# Side-chain changes in a nanobody designed against a Sphingomonas enoyl-CoA hydratase

The target was an enoyl-CoA hydratase/carnithine racemase from Sphingomonas, possibly a single domain of the full protein. The site consisted mostly of helices and nearby loops, with nonpolar side chains lying among acidic and basic ones.

Target sequence: MIALTLLDDVAIVSIERPDARNALPTGAWRALAASLQTLPTRARALLLRSAVPGVFCAGADLADLARLVEDVDARTEFRRALEDAVGALAALPIPTVAAVEGGCFGAGVALALGCDLIVATPAARFGIPPARLGIGYPAGDVARLARRIGRAQAARLLFTAGSIDSAEALRIGLVDMIGDAAKLIDEIVRNDETALWLLKRTLDDPLDESLDQAFEGSFGNPRFAAGVAHYRDKA

The binder was a nanobody, a single antibody domain whose framework supports the loops CDR1, CDR2 and CDR3.

Starting nanobody sequence: EVQLVESGGGLVQPGRSLTLSCAASGFTFHFNTMGWYRQAPGKQRELVAAIIYTLATYADSVKGRFTISRDNAKNSIYLQMNSLRPEDTALYYCAAYVRVSKSKYWGQGTQVTVSS

In silico complex, binder last:
Amino acid sequence: MIALTLLDDVAIVSIERPDARNALPTGAWRALAASLQTLPTRARALLLRSAVPGVFCAGADLADLARLVEDVDARTEFRRALEDAVGALAALPIPTVAAVEGGCFGAGVALALGCDLIVATPAARFGIPPARLGIGYPAGDVARLARRIGRAQAARLLFTAGSIDSAEALRIGLVDMIGDAAKLIDEIVRNDETALWLLKRTLDDPLDESLDQAFEGSFGNPRFAAGVAHYRDKA
Amino acid sequence: EVQLVESGGGLVQPGRSLTLSCAASGFTFHFNTMGWYRQAPGKQRELVAAIIYTLATYADSVKGRFTISRDNAKNSIYLQMNSLRPEDTALYYCAAYVRVSKSKYWGQGTQVTVSS
Repeated sequence: MIALTLLDDVAIVSIERPDARNALPTGAWRALAASLQTLPTRARALLLRSAVPGVFCAGADLADLARLVEDVDARTEFRRALEDAVGALAALPIPTVAAVEGGCFGAGVALALGCDLIVATPAARFGIPPARLGIGYPAGDVARLARRIGRAQAARLLFTAGSIDSAEALRIGLVDMIGDAAKLIDEIVRNDETALWLLKRTLDDPLDESLDQAFEGSFGNPRFAAGVAHYRDKA
Repeated sequence: EVQLVESGGGLVQPGRSLTLSCAASGFTFHFNTMGWYRQAPGKQRELVAAIIYTLATYADSVKGRFTISRDNAKNSIYLQMNSLRPEDTALYYCAAYVRVSKSKYWGQGTQVTVSS
């Protein structure tokens, strides 16, 4: 259902549930959270993808959602499982990229928003349809959406429950580029690992008092000294 | 649950050294920023040193005298304090910024007293 592999120090999270268009039940959301919390130390970036052509993630599993009609405790378990999975992804200290090559709906959008960057193909489509079913969307995921694309476009997607294509997703800032996510990952991992951790930490909490000193200290990286020496030799 | 347990404090003479230890549990240790803070009587808590991945940073007052280090296998950070001065006297706290909760957590502190 979900596999995590490490290839050339890139953690690759693959969704593969072809008979359900990669819709994920509560147990799969829990398993994802656990895998991300135990991600190997040597992972330098994460690529989130689908192994199913034409589909990224259709969201939460329909049969699982049907149980929520009568089972009040299952509602809490589902909310927590989804929150924990997306939260664990968002909390990773390394760069993360979602490769969206097909349909991305509901909790699938929440999952993709857990990544730093969303790279789509022209075939990708996005939608957040829970209003059609009379239900909400988790508050943390609404906040992430609004931070990414602004309140007005977030409201549009949430209130209309409609889908948009990859061109529209790019225009409003839901998608960061149309292109090749693996190529983007390669560009990222060529850079210094400590610098990437510092930059992501700074993006995530720019008011932390330790970050000014961390910036100053980063000039002690041997890679900086080597780089300066290289430019001086070219002169 | 997040737990941070400091040890290694004590009474020492000026010019001597101490090593503080902090054992951490309840979160993915290597993902998170760790640090040492201190609070002298009547003063605000202040940053002493922090480590982000492999990058160590220091307050100006301790640069060249203190060294922070990290042992991921033992889920621990350390503070080597050399050339101690009376003004280093404080309660020293281990801190972790835990990314998943977006919260800073504190240990109970270990007392360092520098006097002759």

Residues are numbered sequentially along each chain, not by an antibody convention. All structures and outcomes were computed, and none was checked by experiment. Each round altered the best design so far and was judged against it.

## CDR2 at the helix bearing target Ala214

Round 1 made the change Leu55→Trp in CDR2, where the leucine lay against target Ala214 and Gly217. The variant was a far poorer predicted binder than the starting design, and leucine stayed.

The nanobody could not be placed reliably on the target, so there were no new contacts to inspect. Alanine and glycine let a partner come very close to a helix backbone, and tryptophan may have been too bulky for so close an approach.

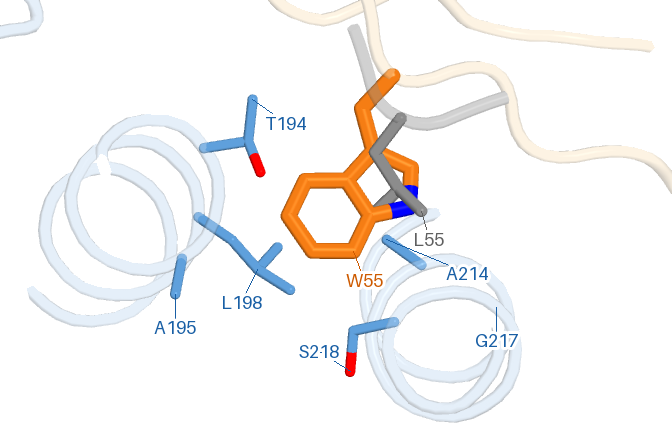
Leu55→Trp, with the old side chain in gray, the new one in orange, and target residues including Leu198, Ala214 and Gly217 in blue. Dashes in these pictures mark polar contacts in a single prediction; some don't hold up in repeat predictions, and the text doesn't count them.

Round 2 tried Leu55→Gln against the same alanine and glycine. The modelled interaction became much weaker, and the change was dropped.

Again no dependable complex emerged. Glutamine is close to leucine in size, so bulk alone could not explain both results. Its amide is costly to bury without hydrogen-bond partners, which suggested that this spot suited a side chain both nonpolar and moderate in size.

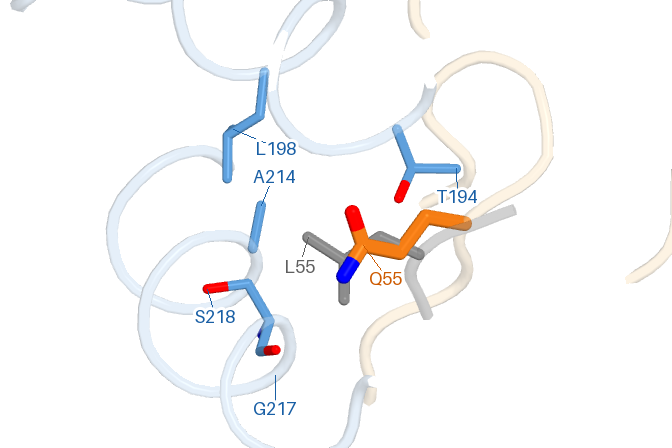
Leu55→Gln beside target Thr194, Leu198, Ala214, Gly217 and Ser218.

## CDR1 and CDR3 around target Pro93

Round 3 combined Phe31→Leu in CDR1 with Arg99→Tyr in CDR3. The phenylalanine rested on target Leu39, Leu92 and Pro93. The arginine touched target Ala91 and Pro93, hydrogen-bonded to the backbone of Ala91 and Leu92, and formed a salt bridge with Asp204, despite the nearby positive charges of target Lys200 and Arg201.

By the model, this variant was far less likely to bind, and neither change was kept. Its placement was too uncertain to interpret. A smaller nonpolar surface at binder position 31 or the missing charge at 99 could each have been responsible.

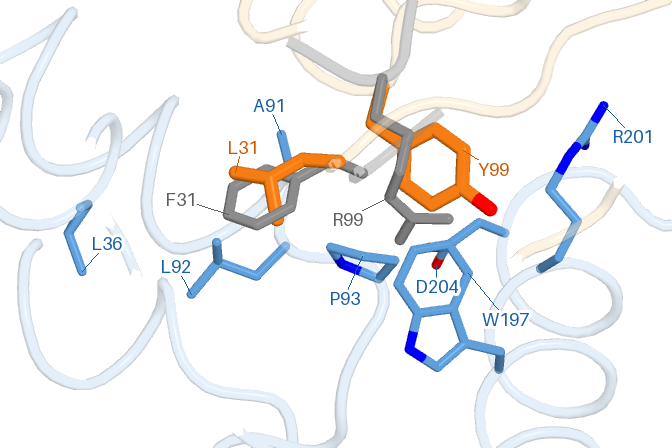
Phe31→Leu and Arg99→Tyr, with target residues including Ala91, Leu92, Pro93 and Asp204.

## Along the target helix from Glu193 to Asp204

In round 4 the change was Tyr53→His. This CDR2 tyrosine lay against target Glu193, Thr194 and Trp197 and hydrogen-bonded to Glu193. The substitution was predicted to boost binding, and His53 became part of the best design so far.

Histidine touched the same residues but hydrogen-bonded to target Thr194 instead. Its smaller ring probably fitted this surface more comfortably while bringing a nitrogen within reach of the threonine.

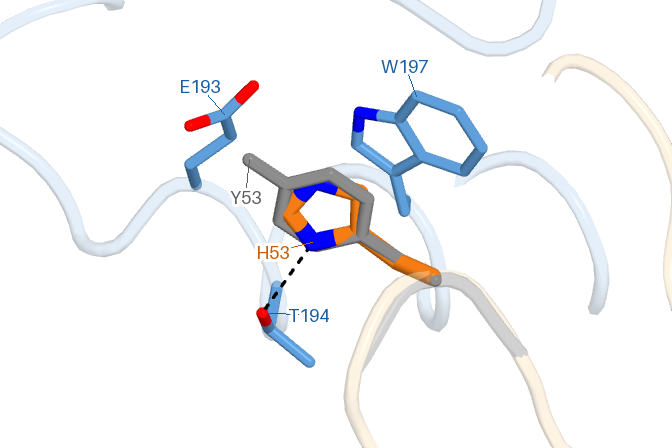
Tyr53→His beside target Glu193, Thr194 and Trp197.

Round 5 introduced Tyr97→Glu in CDR3, where the ring had leaned on target Arg201 and Asp205. The result was inferior by the score and was set aside.

Glutamate formed a salt bridge with target Arg201, and binder Thr33 also came to rest against that arginine. However, the new carboxylate sat near target Asp205 and Asp208. Repulsion from these neighbours, together with the loss of the ring, likely outweighed the favorable pairing.

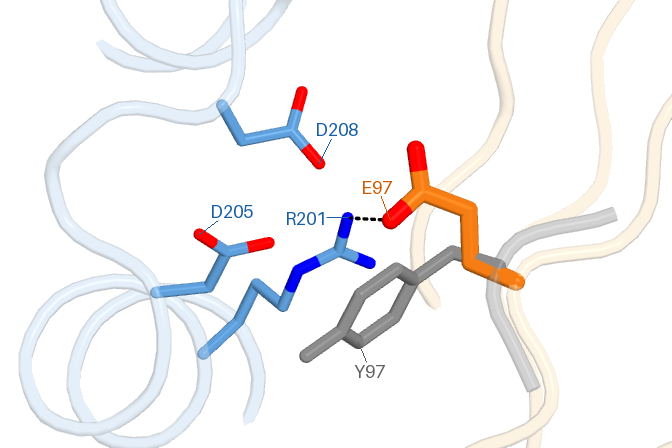
Tyr97→Glu with target Arg201, Asp205 and Asp208.

Round 6 tested Arg99→Met alone. The arginine linked the target's Ala91–Pro93 segment to Asp204 through its packing, backbone hydrogen bonds and salt bridge. Predicted binding diminished sharply, so arginine was retained.

Methionine touched only target Ala91, and binder Val100 lost its own contact with that alanine. Binder Lys102 picked up a salt bridge to target Asp204, evidently without making up the loss. A long, flexible side chain seemed insufficient at position 99 without arginine's charged tip.

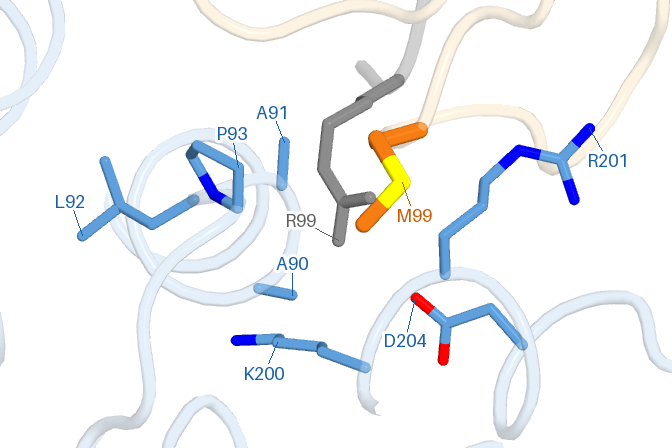
Arg99→Met among target residues including Ala91, Leu92, Pro93 and Asp204.

Round 7 paired Tyr97→Trp with Val100→Arg. The tyrosine contacted target Arg201 and Asp205, and the valine contacted target Ala91. The modelled interaction grew stronger, and both changes were carried forward.

Tryptophan lay against target Arg201 and Asp208 and hydrogen-bonded to the latter. The new arginine ran over target Gly87 and Ala91 to form a salt bridge with Asp84. In the binder's framework, Tyr37 added packing against target Glu209. Both new side chains looked chemically well matched, but their separate contributions could not be told apart.

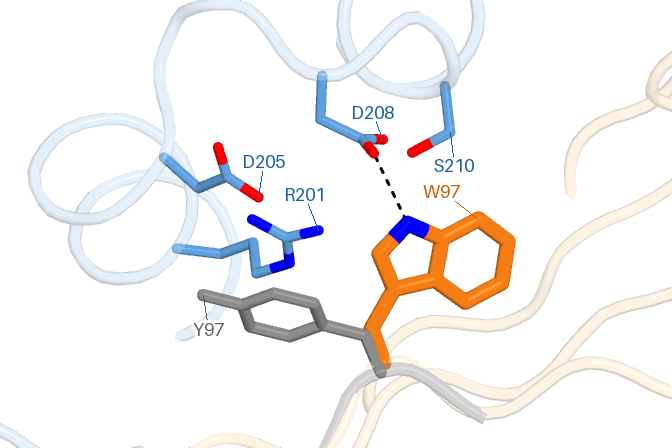
Tyr97→Trp with target Arg201, Asp205, Asp208 and Ser210.

Round 8 made Arg99→Tyr and Arg100→Gly. These arginines formed salt bridges with target Asp204 and Asp84, respectively, and both touched Ala91. A much poorer predicted binder resulted, and the pair was rejected.

Tyrosine still met target Ala91 and Pro93 but lacked the arginine's polar bonds, while glycine only grazed Ala91. The loss at position 99 might have been enough, given round 6, although glycine could also have loosened the loop.

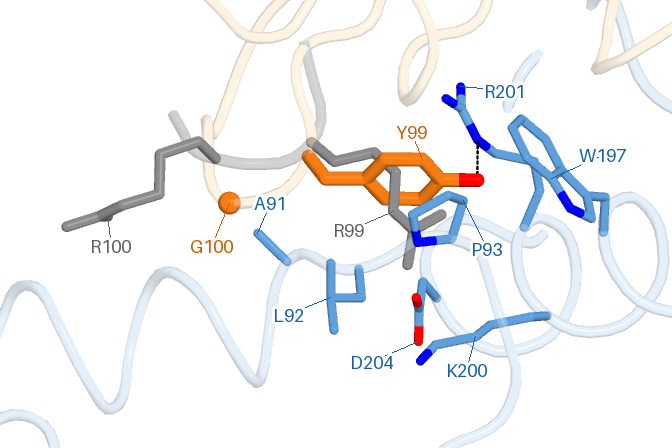
Arg99→Tyr and Arg100→Gly, with target residues including Ala91, Pro93, Arg201 and Asp204.

## The flanks of CDR2

Round 9 exchanged one isomer for another with Ile52→Leu. The isoleucine sat against target Leu198 and Arg201. The model rated the variant less likely to bind, and isoleucine remained.

Leucine kept those neighbours and added target Trp197. Elsewhere, binder Tyr37 lost its hydrogen bond and packing with target Glu209, and binder Trp97 switched its hydrogen bond from target Asp208 to Asp205. The different branching may have shifted how the nanobody sat, so that a local gain cost contacts farther away.

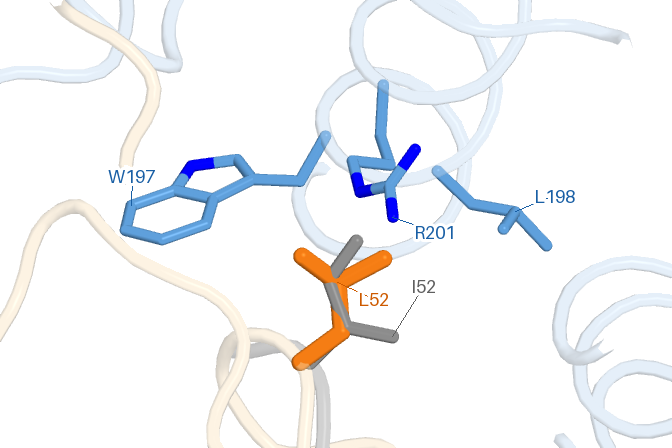
Ile52→Leu beside target Trp197, Leu198 and Arg201.

Round 10 brought together Thr57→Ile and Tyr58→Trp. The threonine lay on target Gln213 and Ala214, whereas the tyrosine only brushed Gln213. By the score the variant was about level with the best design so far, and it was not adopted.

Isoleucine extended its contacts to target Ser210, and tryptophan remained as peripheral as tyrosine. Binder His30 gained a hydrogen bond to the backbone of target Leu39. The added contacts brought no evident benefit.

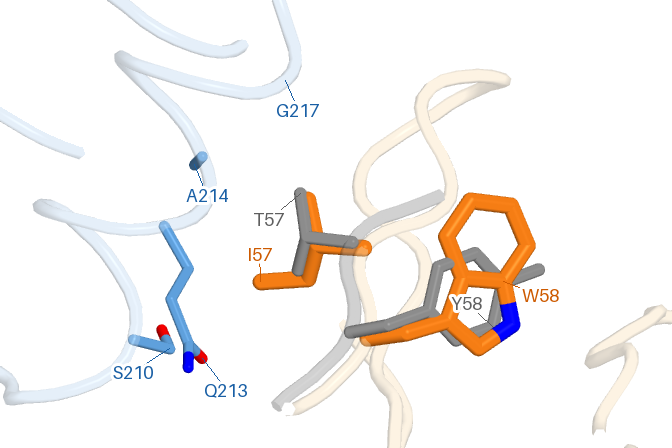
Thr57→Ile and Tyr58→Trp with target Ser210, Gln213, Ala214 and Gly217.

## CDR3 over target Ala91

Round 11 combined Arg99→Tyr with Arg100→Met, replacing the side chains that reached from target Ala91 toward Asp204 and Asp84. The modelled interaction weakened greatly, and both arginines stayed.

Tyrosine contacted only target Ala91, and methionine scarcely reached Asp84. Binder Lys104 also lost a salt bridge with target Glu209. As in round 8, removal of binder Arg99 was the likeliest cause, though this pair could not establish that.

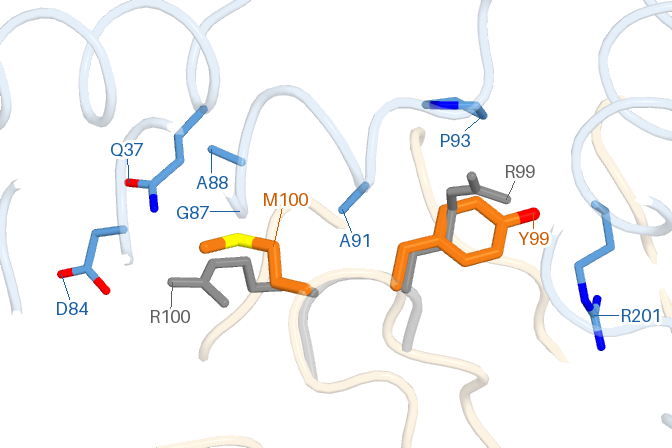
Arg99→Tyr and Arg100→Met, with target residues including Asp84, Gly87, Ala91 and Pro93.

## CDR1 and CDR2 around target Trp197

Round 12 made the change Thr33→Asp in CDR1, where the threonine had only marginal contact with target Arg201. The variant was a better predicted binder and became the best design so far.

Aspartate formed a salt bridge with target Arg201 and a hydrogen bond with Trp197. Unlike the glutamate of round 5, it reached the arginine without coming close to the target's acidic residues, which may explain the difference. Binder His30 gained a hydrogen bond to the backbone of target Leu39, and binder Phe31 added contact with target Gln37. Binder Arg99 moved away from target Lys200 and lost its backbone hydrogen bonds but kept its salt bridge, suggesting that those hydrogen bonds were dispensable.

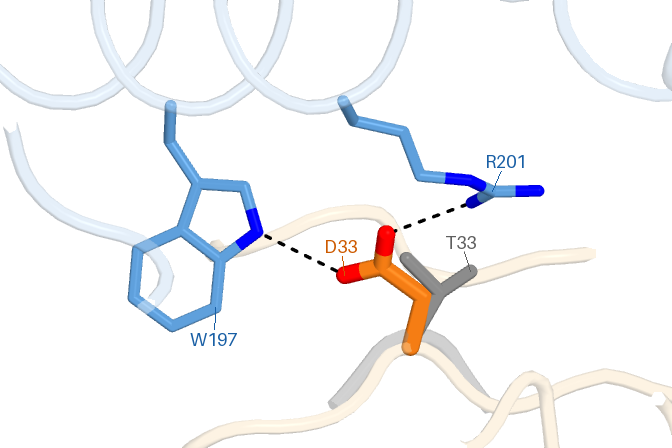
Thr33→Asp with target Trp197 and Arg201.

Round 13 tried His53→Trp. The histidine touched target Glu193, Thr194 and Trp197, with a hydrogen bond to Thr194. This change was predicted to diminish binding and was discarded.

Tryptophan covered the same residues without the hydrogen bond, and the salt bridge from binder Lys104 to target Glu209 disappeared. Histidine had now outranked both tyrosine and tryptophan, consistent with a preference for a compact ring able to bond to the threonine.

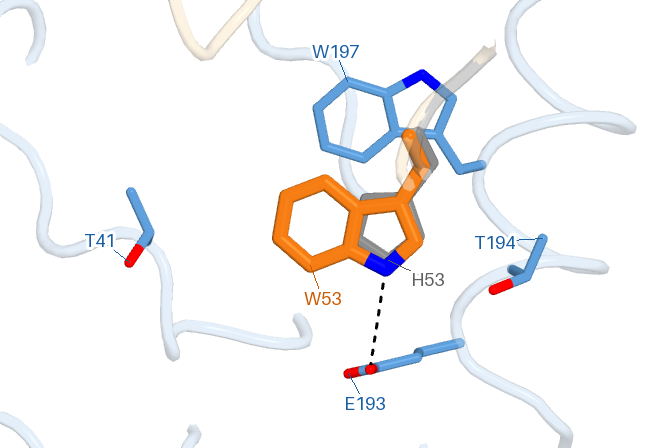
His53→Trp beside target Thr41, Glu193, Thr194 and Trp197.

## CDR2 beside target Gln213

Round 14 tested Tyr58→Ile, where the ring only skimmed target Gln213. Predicted binding was essentially unchanged, and tyrosine was left in place.

Isoleucine made equally little contact. Binder Arg99 gained contact with target Arg201, while binder Lys104 lost its salt bridge to target Glu209. Together with round 10, this suggested that position 58 lay too far toward the rim for its shape to matter much.

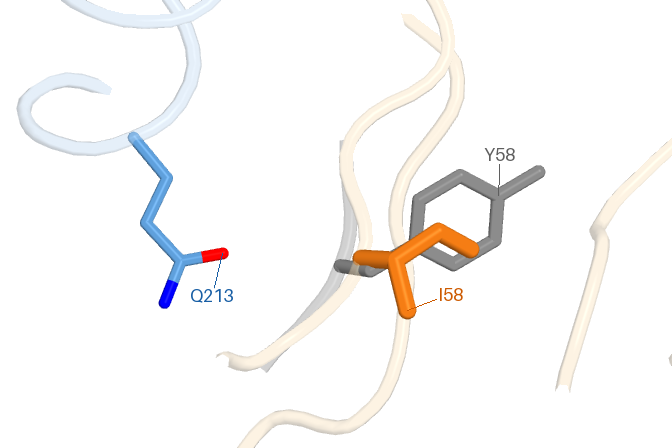
Tyr58→Ile next to target Gln213.

## CDR3 along the helix bearing target Asp84

Round 15 made Arg100→Met on its own. The arginine crossed target Gly87 and Ala91 and paired with Asp84. By the model, the variant was about as likely to bind as before, and arginine was kept.

Methionine gave up the salt bridge but lay along target Gly87, Ala88 and Ala91. Nonpolar contact with these small residues apparently served about as well as the charge pair.

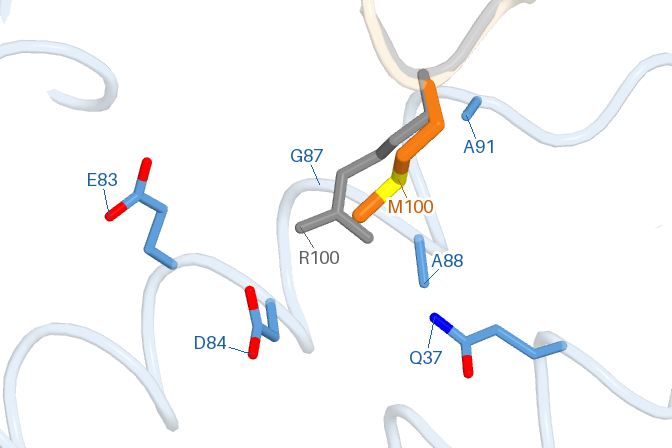
Arg100→Met with target residues including Asp84, Gly87, Ala88 and Ala91.

Round 16 joined Arg99→Val with Arg100→Ile. The first arginine contacted target Ala91, Pro93 and Asp204, and the second contacted target Asp84, Gly87 and Ala91. The variant was far inferior by the score and went no further.

Isoleucine covered the same residues that methionine had in round 15. Valine, however, reached only target Ala91. The contrast pointed to position 99, and probably its salt bridge to target Asp204, as the main source of the loss.

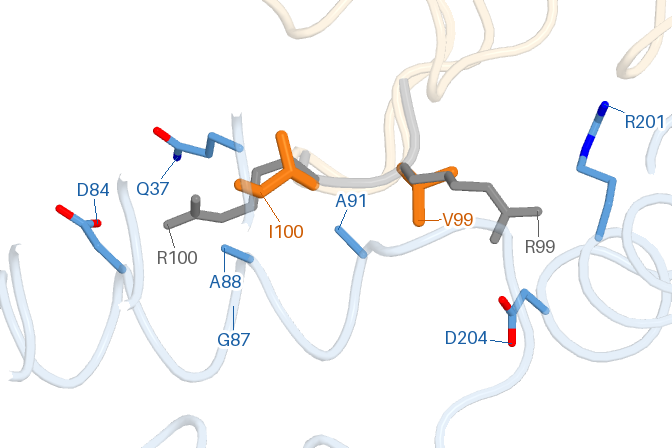
Arg99→Val and Arg100→Ile, with target residues including Asp84, Ala88, Ala91 and Asp204.

## CDR1 beside target Gln37

Round 17 introduced Thr28→Val, replacing a residue that hydrogen-bonded to the backbone of target Gln37. The modelled interaction held roughly steady, and threonine stayed.

Valine, similar in shape but lacking the hydroxyl, simply rested against the glutamine, while binder Arg99 gained contact with target Arg201. The hydrogen bond may have been worth little because water could satisfy the same groups.

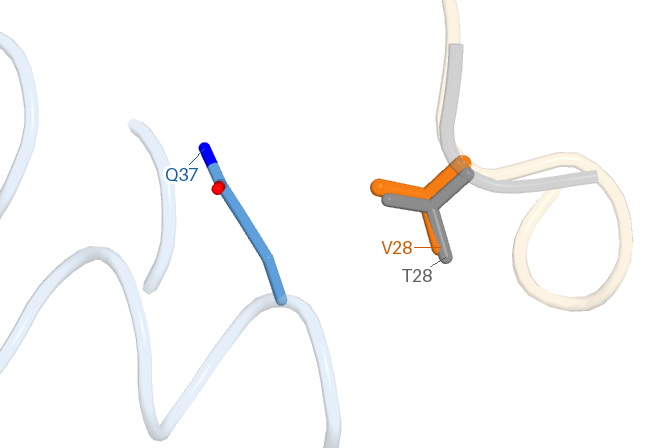
Thr28→Val next to target Gln37.

## The interface as a whole

The best design overall came from round 12 and carried Thr33→Asp, Tyr53→His, Tyr97→Trp and Val100→Arg. It was a far better predicted binder than the starting nanobody, and its interface was modelled with confidence.

Final nanobody sequence: EVQLVESGGGLVQPGRSLTLSCAASGFTFHFNDMGWYRQAPGKQRELVAAIIHTLATYADSVKGRFTISRDNAKNSIYLQMNSLRPEDTALYYCAAWVRRSKSKYWGQGTQVTVSS

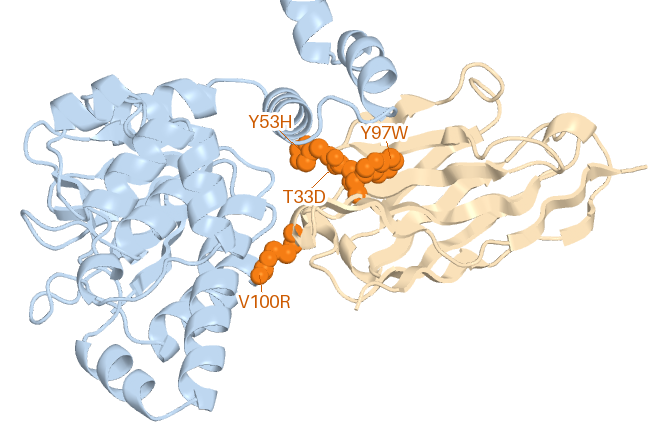
The final complex, with the target in pale blue, the binder in pale orange, and side chains that differ from the start as orange spheres.

The predictions most strongly favored keeping binder Arg99, paired with target Asp204, and binder Leu55, a moderately sized nonpolar residue against target Ala214 and Gly217. They also favored aspartate at binder position 33 facing target Trp197 and Arg201, histidine at 53 bonded to target Thr194, and isoleucine over leucine at 52. Tryptophan at binder position 97 and arginine at 100 were favored as a pair, although methionine served about equally at 100. Binder positions 28, 57 and 58 tolerated the changes tried.

The predictions disfavored removing the arginine at binder position 99, placing a bulky or polar residue at 55, enlarging the ring at 53, and putting a negative charge at 97 beside target Asp205 and Asp208.